# Substitutions in an antibody Fv against a DUF721 domain-containing protein

Target, a DUF721 domain-containing protein: MKRIHDLLSGVFEDQDVLKAVRAQIVMKNWSQIVGDMVATHSEPDRYDRGTLWIAATGTAWAQEIRMQEELILNRLNEAADEPNLFEKIRVGVRKTRR

Starting Fv, numbered sequentially along VH and VL: VH: QVQLQQSGAELVRPGTSVKISCKASGYTYTDYWIGWVKQRPGHGLEWIGDIVMDDGKTNYNEKFKGKATLTADTSSSTAYMQLSSLTSEDSAVYFCATWRGGTSYWGQGTTLTVSS VL: DIQMTQSSSSFSVSLGDRTTITCKASEDVNALLAWFQQKPGNAPRLLISGFGKLQTGVPSRFSGSGSGKDYTLSITSLQTEDVATYYCQQRFNKPRTFGGGTKLEIK

Predicted complex (target, then binder):
């Protein structure tokens, strides 16, 4: 098996799947990682290849979360114990799901 | 299966330097930490620092800054720790360890004896 | 730096008993707290990772709990192979500090 290039050419979906699985574990612990105030006003939506989409309950909170991007990314990667699992956030305003 | 193999025991004189290696195998990518831990009898475990295998970025416990230097060779999946200006206080077992998604793999340990 | 305190350095415990080992952090570590078992001559073995997650191959009689600054490792039915030293480690910040260790002995 070629090293990383084999993984990219034939099985790069497996690496993306493994990253998504690890990200889901961290996302399931959202409130403990980001704290109660942020967690009350947001939820993680999805993860794709380093990008985390976050749904905020209003435009003020969406802007607050964007301003805290570096802090939030650091918290998530420390919780994952993985240096670059989360690379970027994208924040939208969404209706609360039930 | 992930395995960490450390270099063998060292017997050295005070004032010299030593370089301990830690070779990782079984990982499919290089975006992980290798951390280093010191253990002396009666002193428990001390975290020395870590290094990102992929880009070589380091974090040090301030206590070990100036004593330990961490480097990595990504192509051989090998991390190194150099200990300088050795004294008897540096006599210990040194472990390397990885962390990957909430799991941890440890090397077998390297015994360093600093003897005058 | 976050200091980790294991208030008991050793326990003597009977086979089959429940025992708990405690670990207190100087600052909140948000459940990012690991527990290790170490037997003489061996590397530490991860038992419990962050959020109380039991590692594969670790017996279910081990469990981790706690939040904020206060964490516990429980062993519900002590076995002879559980004689070891147990360390907590916070993984919330760097340096990734350890507790002083708790040695578990059989009466």
């Amino acid at each position: 098996m070629k090293r990383i290039h084999d993984l990219l050419s034939g099985v790069f979906e497996d690496q993306d799947v493994l990253k998504a699985v690890r990200a889901q574990i961290v996302m399931k612990n959202w409130s403990q990682i980001v704290g109660d105030m942020v967690a009350t006003h947001s939820e993680p939506d999805r993860y794709d290849r380093g990008t985390l989409w976050i749904a905020a309950t209003g435009t003020a909170w969406a802007q607050e979360i964007r301003m805290q991007e570096e802090l939030i990314l650091n918290r998530l990667n420390e919780a994952a114990d993985e240096p670059n699992l989360f690379e970027k956030i994208r924040v939208g305003v969404r209706k609360t799901r039930r | 299966q992930v395995q960490l193999q450390q270099s063998g025991a060292e017997l050295v004189r005070p004032g010299t330097s030593v370089k301990i290696s830690c070779k990782a195998s079984g990982y499919t990518y290089t975006d992980y930490w290798i951390g280093w831990v010191k253990q002396r009898p009666g002193h428990g475990l001390e975290w020395i620092g870590d290094i990102v295998m992929d880009d070589g970025k380091t974090n040090y416990n301030e206590k070990f800054k100036g004593k330990a230097t961490l480097t990595a060779d990504t192509s051989s999946s090998t991390a190194y720790m150099q200990l300088s200006s050795l004294t008897s206080e540096d006599s210990a077992v040194y472990f390397c360890a990885t962390w990957r998604g909430g799991t941890s793999y440890w090397g077998q340990g390297t015994t360093l004896t600093v003897s005058s | 730096d976050i200091q980790m305190t294991q208030s008991s350095s050793s326990f003597s415990v009977s086979l089959g008993d429940r025992t708990t080992i405690t670990c207190k952090a100087s600052e909140d570590v948000n459940a990012l707290l690991a527990w290790f078992q170490q037997k003489p001559g061996n590397a530490p073995r991860l038992l419990i990772s962050g959020f109380g997650k039991l590692q594969t191959g670790v017996p279910s009689r081990f469990s981790g709990s706690g939040s904020g600054k206060d964490y516990t490792l429980s062993i519900t039915s002590l076995q002879t192979e559980d004689v070891a030293t147990y360390y907590c480690q916070q993984r919330f910040n760097k340096p990734r500090t350890f507790g002083g260790g708790t040695k578990l002995e059989i009466k």

All structures and binding outcomes here came from computation, not from experiment.

Step 1. VH Trp33 to Glu with VL Ala31 to Gln was predicted to impair binding severely. The tryptophan had rested against target Pro83, while the alanine only grazed target Gln32. The variant could not be placed reliably, perhaps because a carboxylate is a poor partner for proline's nonpolar ring. The starting Fv remained the parent sequence.

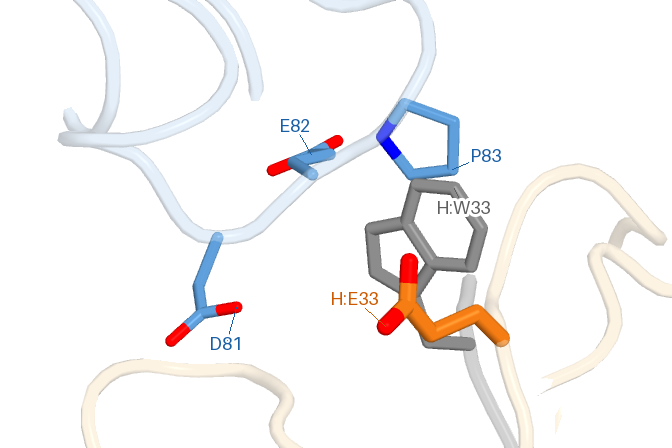
VH Trp33 to Glu overlaid on the parent pose, with the old side chain gray, the new one orange and target Asp81, Glu82 and Pro83 blue. Throughout, dashed lines are the polar contacts of just the one model drawn; the text goes by what most predictions agree on, which may be fewer bonds.

Step 2. With VH Asp31 to Ile and VH Trp33 to Tyr, computed binding went down. The aspartate had lightly touched target Glu82, Pro83 and Asn84. Isoleucine may suit that largely polar loop poorly, but without a dependable pose, neither substitution could be singled out. Both were dropped.

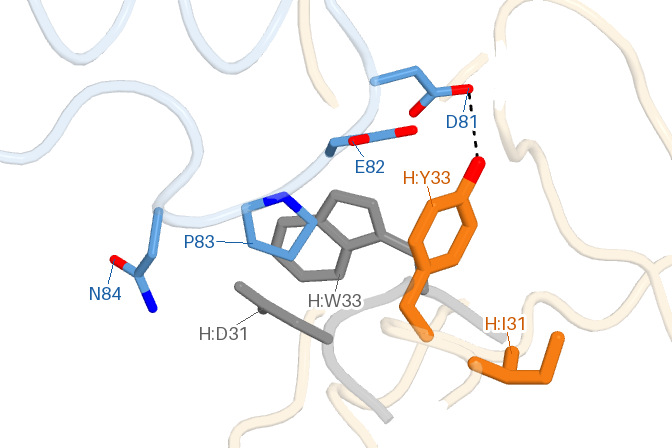
VH Trp33 to Tyr and VH Asp31 to Ile beside target Asp81 through Asn84.

Step 3. VH Asp31 to Lys, VH Arg100 to Glu and VL Ala31 to Gly were together predicted to impair binding. VH Arg100 had sat near target Arg22, so reversing its charge might have eased repulsion. No trustworthy pose emerged to show this, and the parent sequence stood.

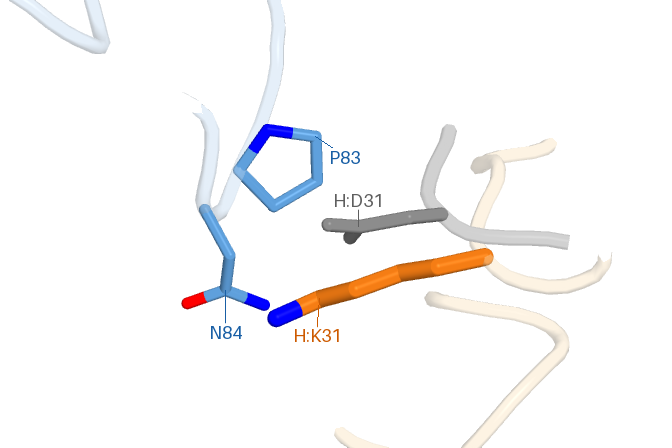
VH Asp31 to Lys overlaid on the parent pose near target Pro83 and Asn84.

Step 4. VH Tyr29 to Asp with VL Asn30 to Arg sent computed binding sharply up. The aspartate gave up the tyrosine's contacts with target Gln15 and Arg22. Where the asparagine had only brushed target Gln32, the longer arginine lay against it and hydrogen-bonded to the target Ile33 backbone, plausibly outweighing repulsion from target Arg75. This became the parent sequence.

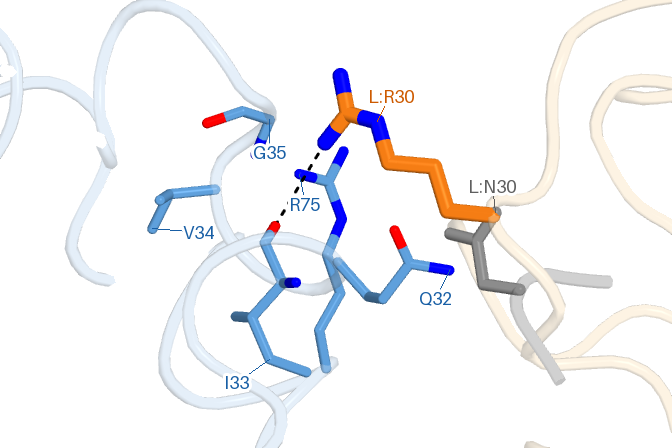
VL Asn30 to Arg with target Gln32, Ile33 and Arg75.

Step 5. VL Arg30 to Lys, VL Ser49 to Thr and VL Asn93 to Gly were predicted to impair binding greatly, and were discarded. The serine had made no lasting target contact. The new pose was uncertain, but glycine lacks the amide that had bonded to target Arg75, and lysine may not reproduce arginine's hydrogen bonding.

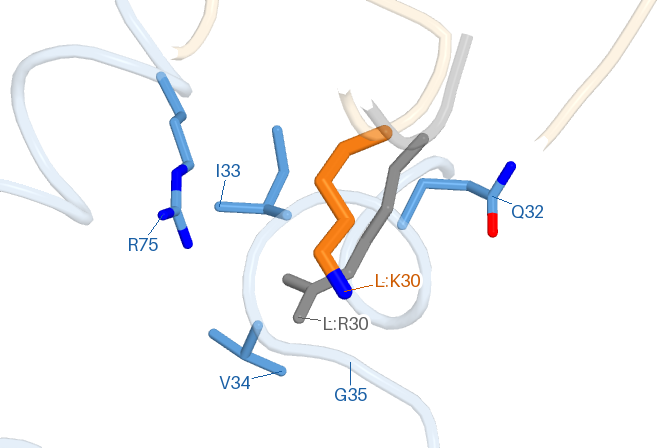
VL Arg30 to Lys overlaid on the parent pose near target Gln32, Ile33 and Arg75.

Step 6. After VH Trp33 to Tyr and VH Val52 to Thr, computed binding went up. Both positions still touched target Pro83, and the tyrosine also met target Asp81 and Glu82. VH Asp54 gained a hydrogen bond to target Asn84, and VH Gly101 paired backbones with target Ala80 and Asp81, although VL Arg30 lost its bond to target Ile33. The smaller ring may have let the target loop settle closer. Both substitutions were kept.

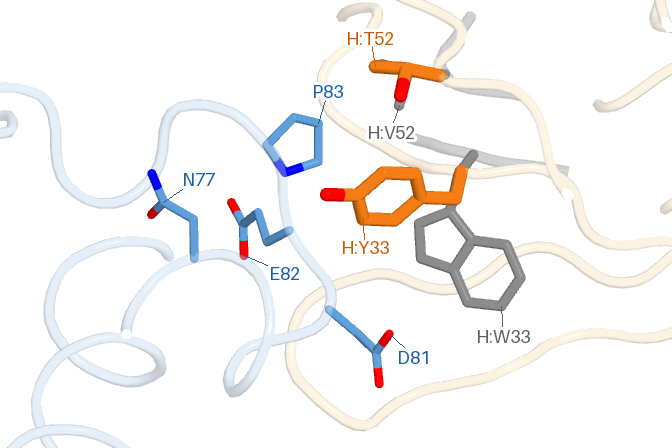
VH Trp33 to Tyr and VH Val52 to Thr near target Asp81 through Pro83, with the old binder overlaid on the new pose.

Step 7. VH Tyr33 to Arg, VL Phe51 to Leu and VL Phe92 to Lys drove computed binding far down, and none was kept. No reliable pose remained. Losing the rings of VH Tyr33, on the target loop, and VL Phe51, on target Asn29 and Ile33, probably cost packing. VL Phe92 had lacked a steady contact.

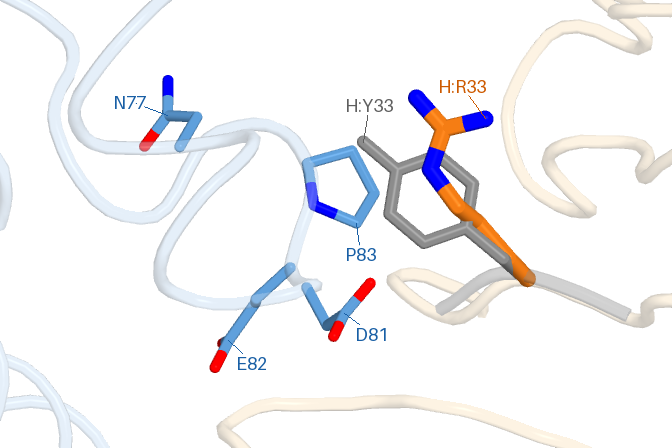
VH Tyr33 to Arg overlaid on the parent pose near target Asp81 through Pro83.

Step 8. VH Thr52 to Phe with VH Gly101 to Asn was predicted to impair binding heavily. The phenylalanine still met target Pro83, but the asparagine leaned on target Arg22 in place of glycine's backbone bonds. Hydrogen bonds from VH Asp54 and VH Gly102 also vanished, suggesting that added bulk displaced the target loop. The pair was dropped.

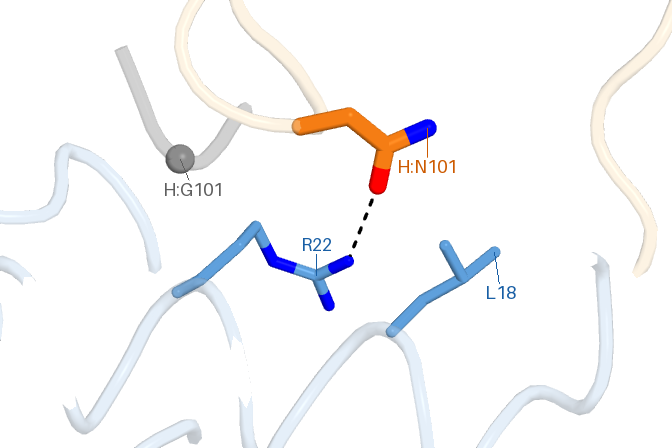
VH Gly101 to Asn near target Leu18 and Arg22, with the old binder overlaid on the new pose.

Step 9. With VH Thr28 to Ser and VL Arg91 to Ile, computed binding fell steeply, leaving the parent sequence unchanged. The threonine had hydrogen-bonded to target Gln15, and the arginine had formed a salt bridge with target Asp81. The new pose was unresolved, but serine retains a hydroxyl, so the missing charge seemed the likelier cause.

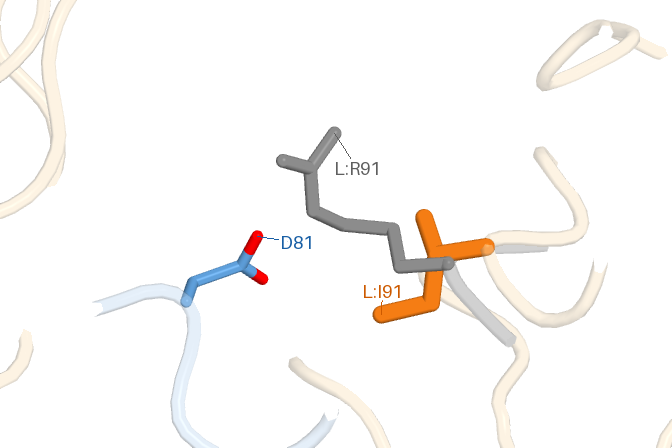
VL Arg91 to Ile overlaid on the parent pose beside target Asp81.

Step 10. VH Arg100 to Lys, VH Gly102 to Phe and VL Arg30 to His were predicted to improve binding. The phenylalanine kept glycine's backbone bond while covering target Ile25, Val26, Ala79 and Ala80. The lysine added a salt bridge to target Glu82, and the histidine preserved the contacts with target Gln32. Burying that nonpolar patch plausibly helped, though its share was not isolated. All three were carried forward.

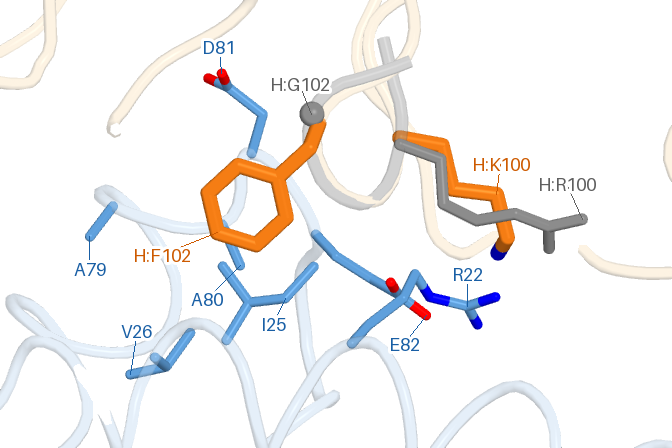
VH Arg100 to Lys and VH Gly102 to Phe with target Ile25, Val26, Ala79, Ala80 and Glu82.

Step 11. VH Tyr32 to Asp, VL Phe51 to Met and VL Phe92 to Ile brought computed binding down sharply and were set aside. Of the rings removed, only VL Phe51 had packed substantially, against target Asn29 and Ile33. Flexible methionine may replace that flat surface poorly, but the pose was too uncertain to tell.

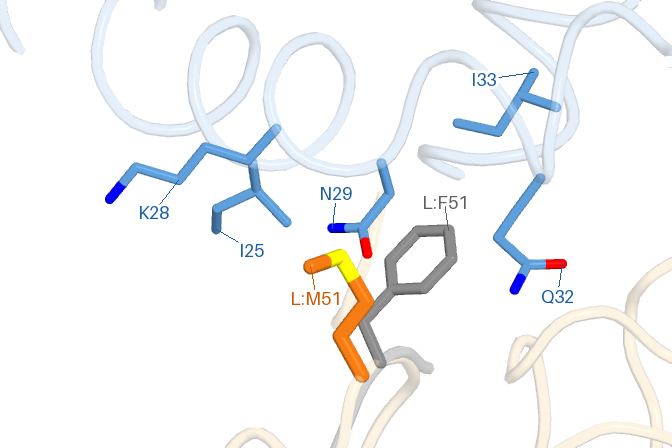
VL Phe51 to Met overlaid on the parent pose near target Asn29, Gln32 and Ile33.

Step 12. VH Tyr32 to Trp with VL Arg91 to Tyr was predicted to impair binding severely. The original tyrosine had merely skimmed target Pro83, whereas the arginine had paired with target Asp81. Suspicion again fell on the lost charge, although no credible pose was available to check. Neither substitution was retained.

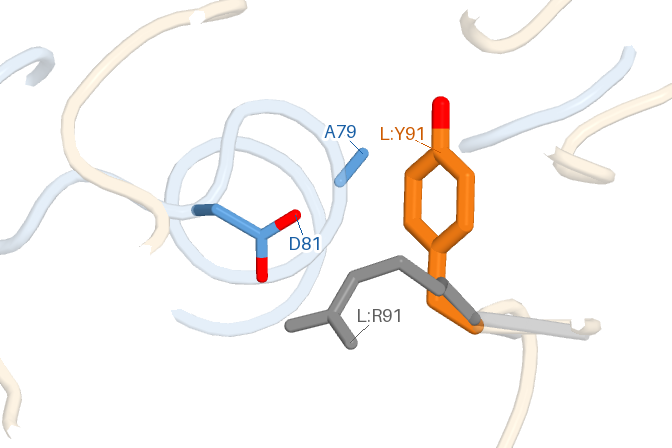
VL Arg91 to Tyr overlaid on the parent pose near target Ala79 and Asp81.

Step 13. Following VH Tyr33 to Phe, VH Phe102 to Arg and VL His30 to Lys, computed binding went far down, and the parent sequence stayed. The variant had no settled pose. A charge facing the patch around target Ile25 was one likely cost, but losing the tyrosine hydroxyl or disturbing the contacts with target Gln32 could also have mattered.

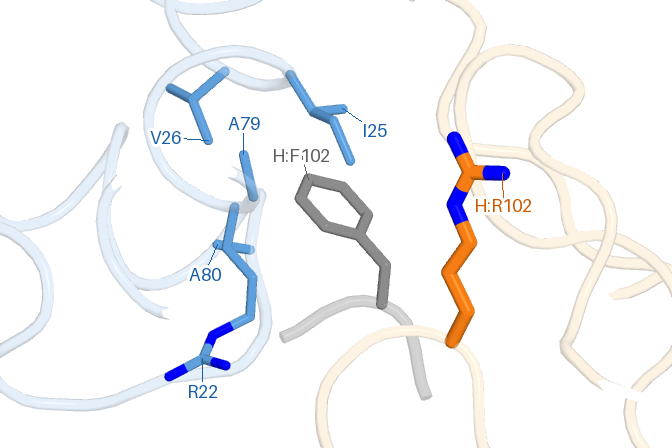
VH Phe102 to Arg overlaid on the parent pose near target Ile25, Val26, Ala79 and Ala80.

Step 14. VH Tyr33 to Trp, VH Lys100 to Arg and VL His30 to Asn, all reversions, were predicted to impair binding greatly and were rejected. Most contacts survived, but backbone bonds from VH positions 100 and 102 to target Asp81 and Ala80 disappeared, as did VH Asp31's packing against target Pro83. The larger VH side chains may have shifted the loop.

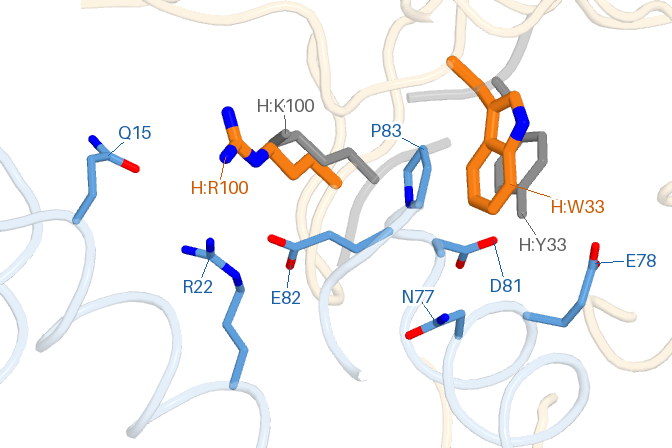
VH Lys100 to Arg and VH Tyr33 to Trp with target Arg22 and Asp81 through Pro83.

Step 15. With VH Gly101 to Arg and VL Phe92 to Tyr, computed binding dropped steeply, so neither was adopted. The arginine kept the backbone bonds but pressed against positively charged target Arg22, and some packing on target Glu82 and Pro83 was lost. Yet VL gained hydrogen bonds to target Arg75 and salt bridges to target Glu78, so the contacts explained the drop only partly.

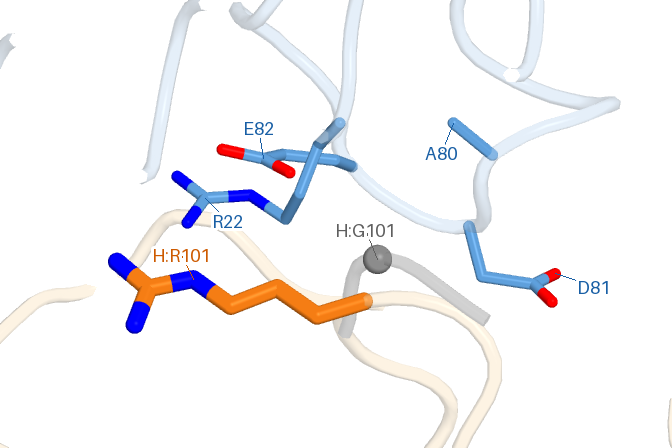
VH Gly101 to Arg with target Arg22 and Ala80 through Glu82.

Step 16. VH Tyr33 to Trp with VH Phe102 to Gly was predicted to impair binding strongly and was not kept. Tryptophan touched the same loop residues and glycine retained the backbone bond to target Ala80, but the ring's cover over target Ile25, Val26, Ala79 and Ala80 was gone. VL Arg96 also lost its salt bridge to target Asp81. New polar contacts with target Gln15 and Lys19 apparently could not compensate.

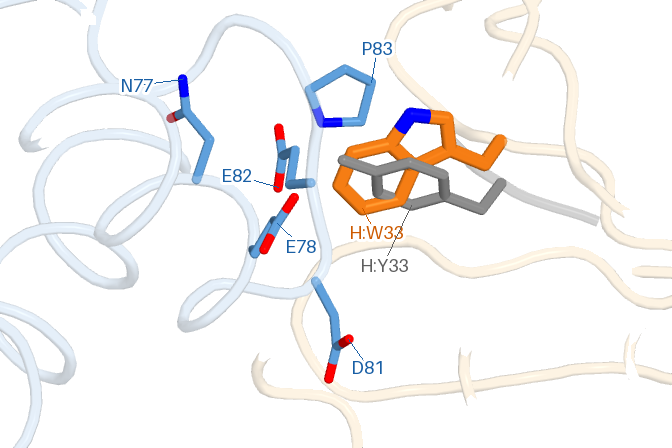
VH Tyr33 to Trp beside target Asp81, Glu82 and Pro83.

The best design overall came from step 10: VH: QVQLQQSGAELVRPGTSVKISCKASGYTDTDYYIGWVKQRPGHGLEWIGDITMDDGKTNYNEKFKGKATLTADTSSSTAYMQLSSLTSEDSAVYFCATWKGFTSYWGQGTTLTVSS VL: DIQMTQSSSSFSVSLGDRTTITCKASEDVHALLAWFQQKPGNAPRLLISGFGKLQTGVPSRFSGSGSGKDYTLSITSLQTEDVATYYCQQRFNKPRTFGGGTKLEIK

It carried VH Asp29, Tyr33, Thr52, Lys100 and Phe102, plus VL His30. Its interface was confidently modelled, and its computed binding was far above the starting Fv's.

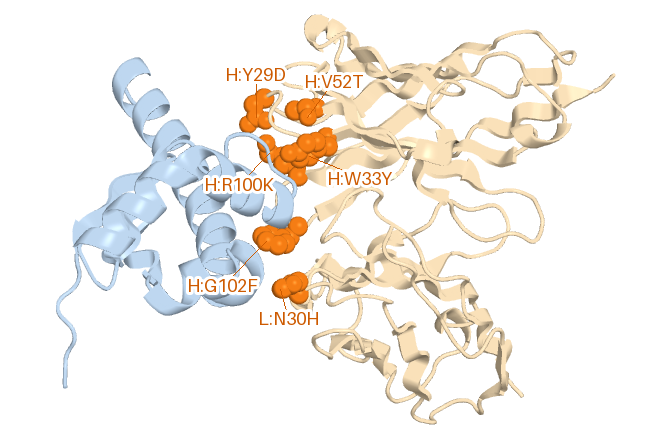
The final complex, with the target pale blue, the binder pale orange and side chains that differ from the start as orange spheres.

Because substitutions always came in groups, the preferences at single positions remain inferences. The predictions favored a close fit along target Ala80 through Asn84: backbone pairing from VH positions 100 to 102, VH Tyr33 and a small VH residue 52 against target Pro83, and hydrogen bonds from VH Asp31 and Asp54 to target Asn84. They also favored positive partners for the acidic residues, with VL Arg91 and Arg96 at target Asp81 and VH Lys100 at target Glu82. On the helices, the favored arrangement put aromatic VH Phe102 over target Ile25 and Val26, VL Phe51 against target Asn29 and Ile33, and a hydrogen-bond donor such as VL His30 beside target Gln32. The predictions argued against removing those rings or the charge of VL Arg91, placing a charge at VH position 33 or 102, and enlarging VH Gly101.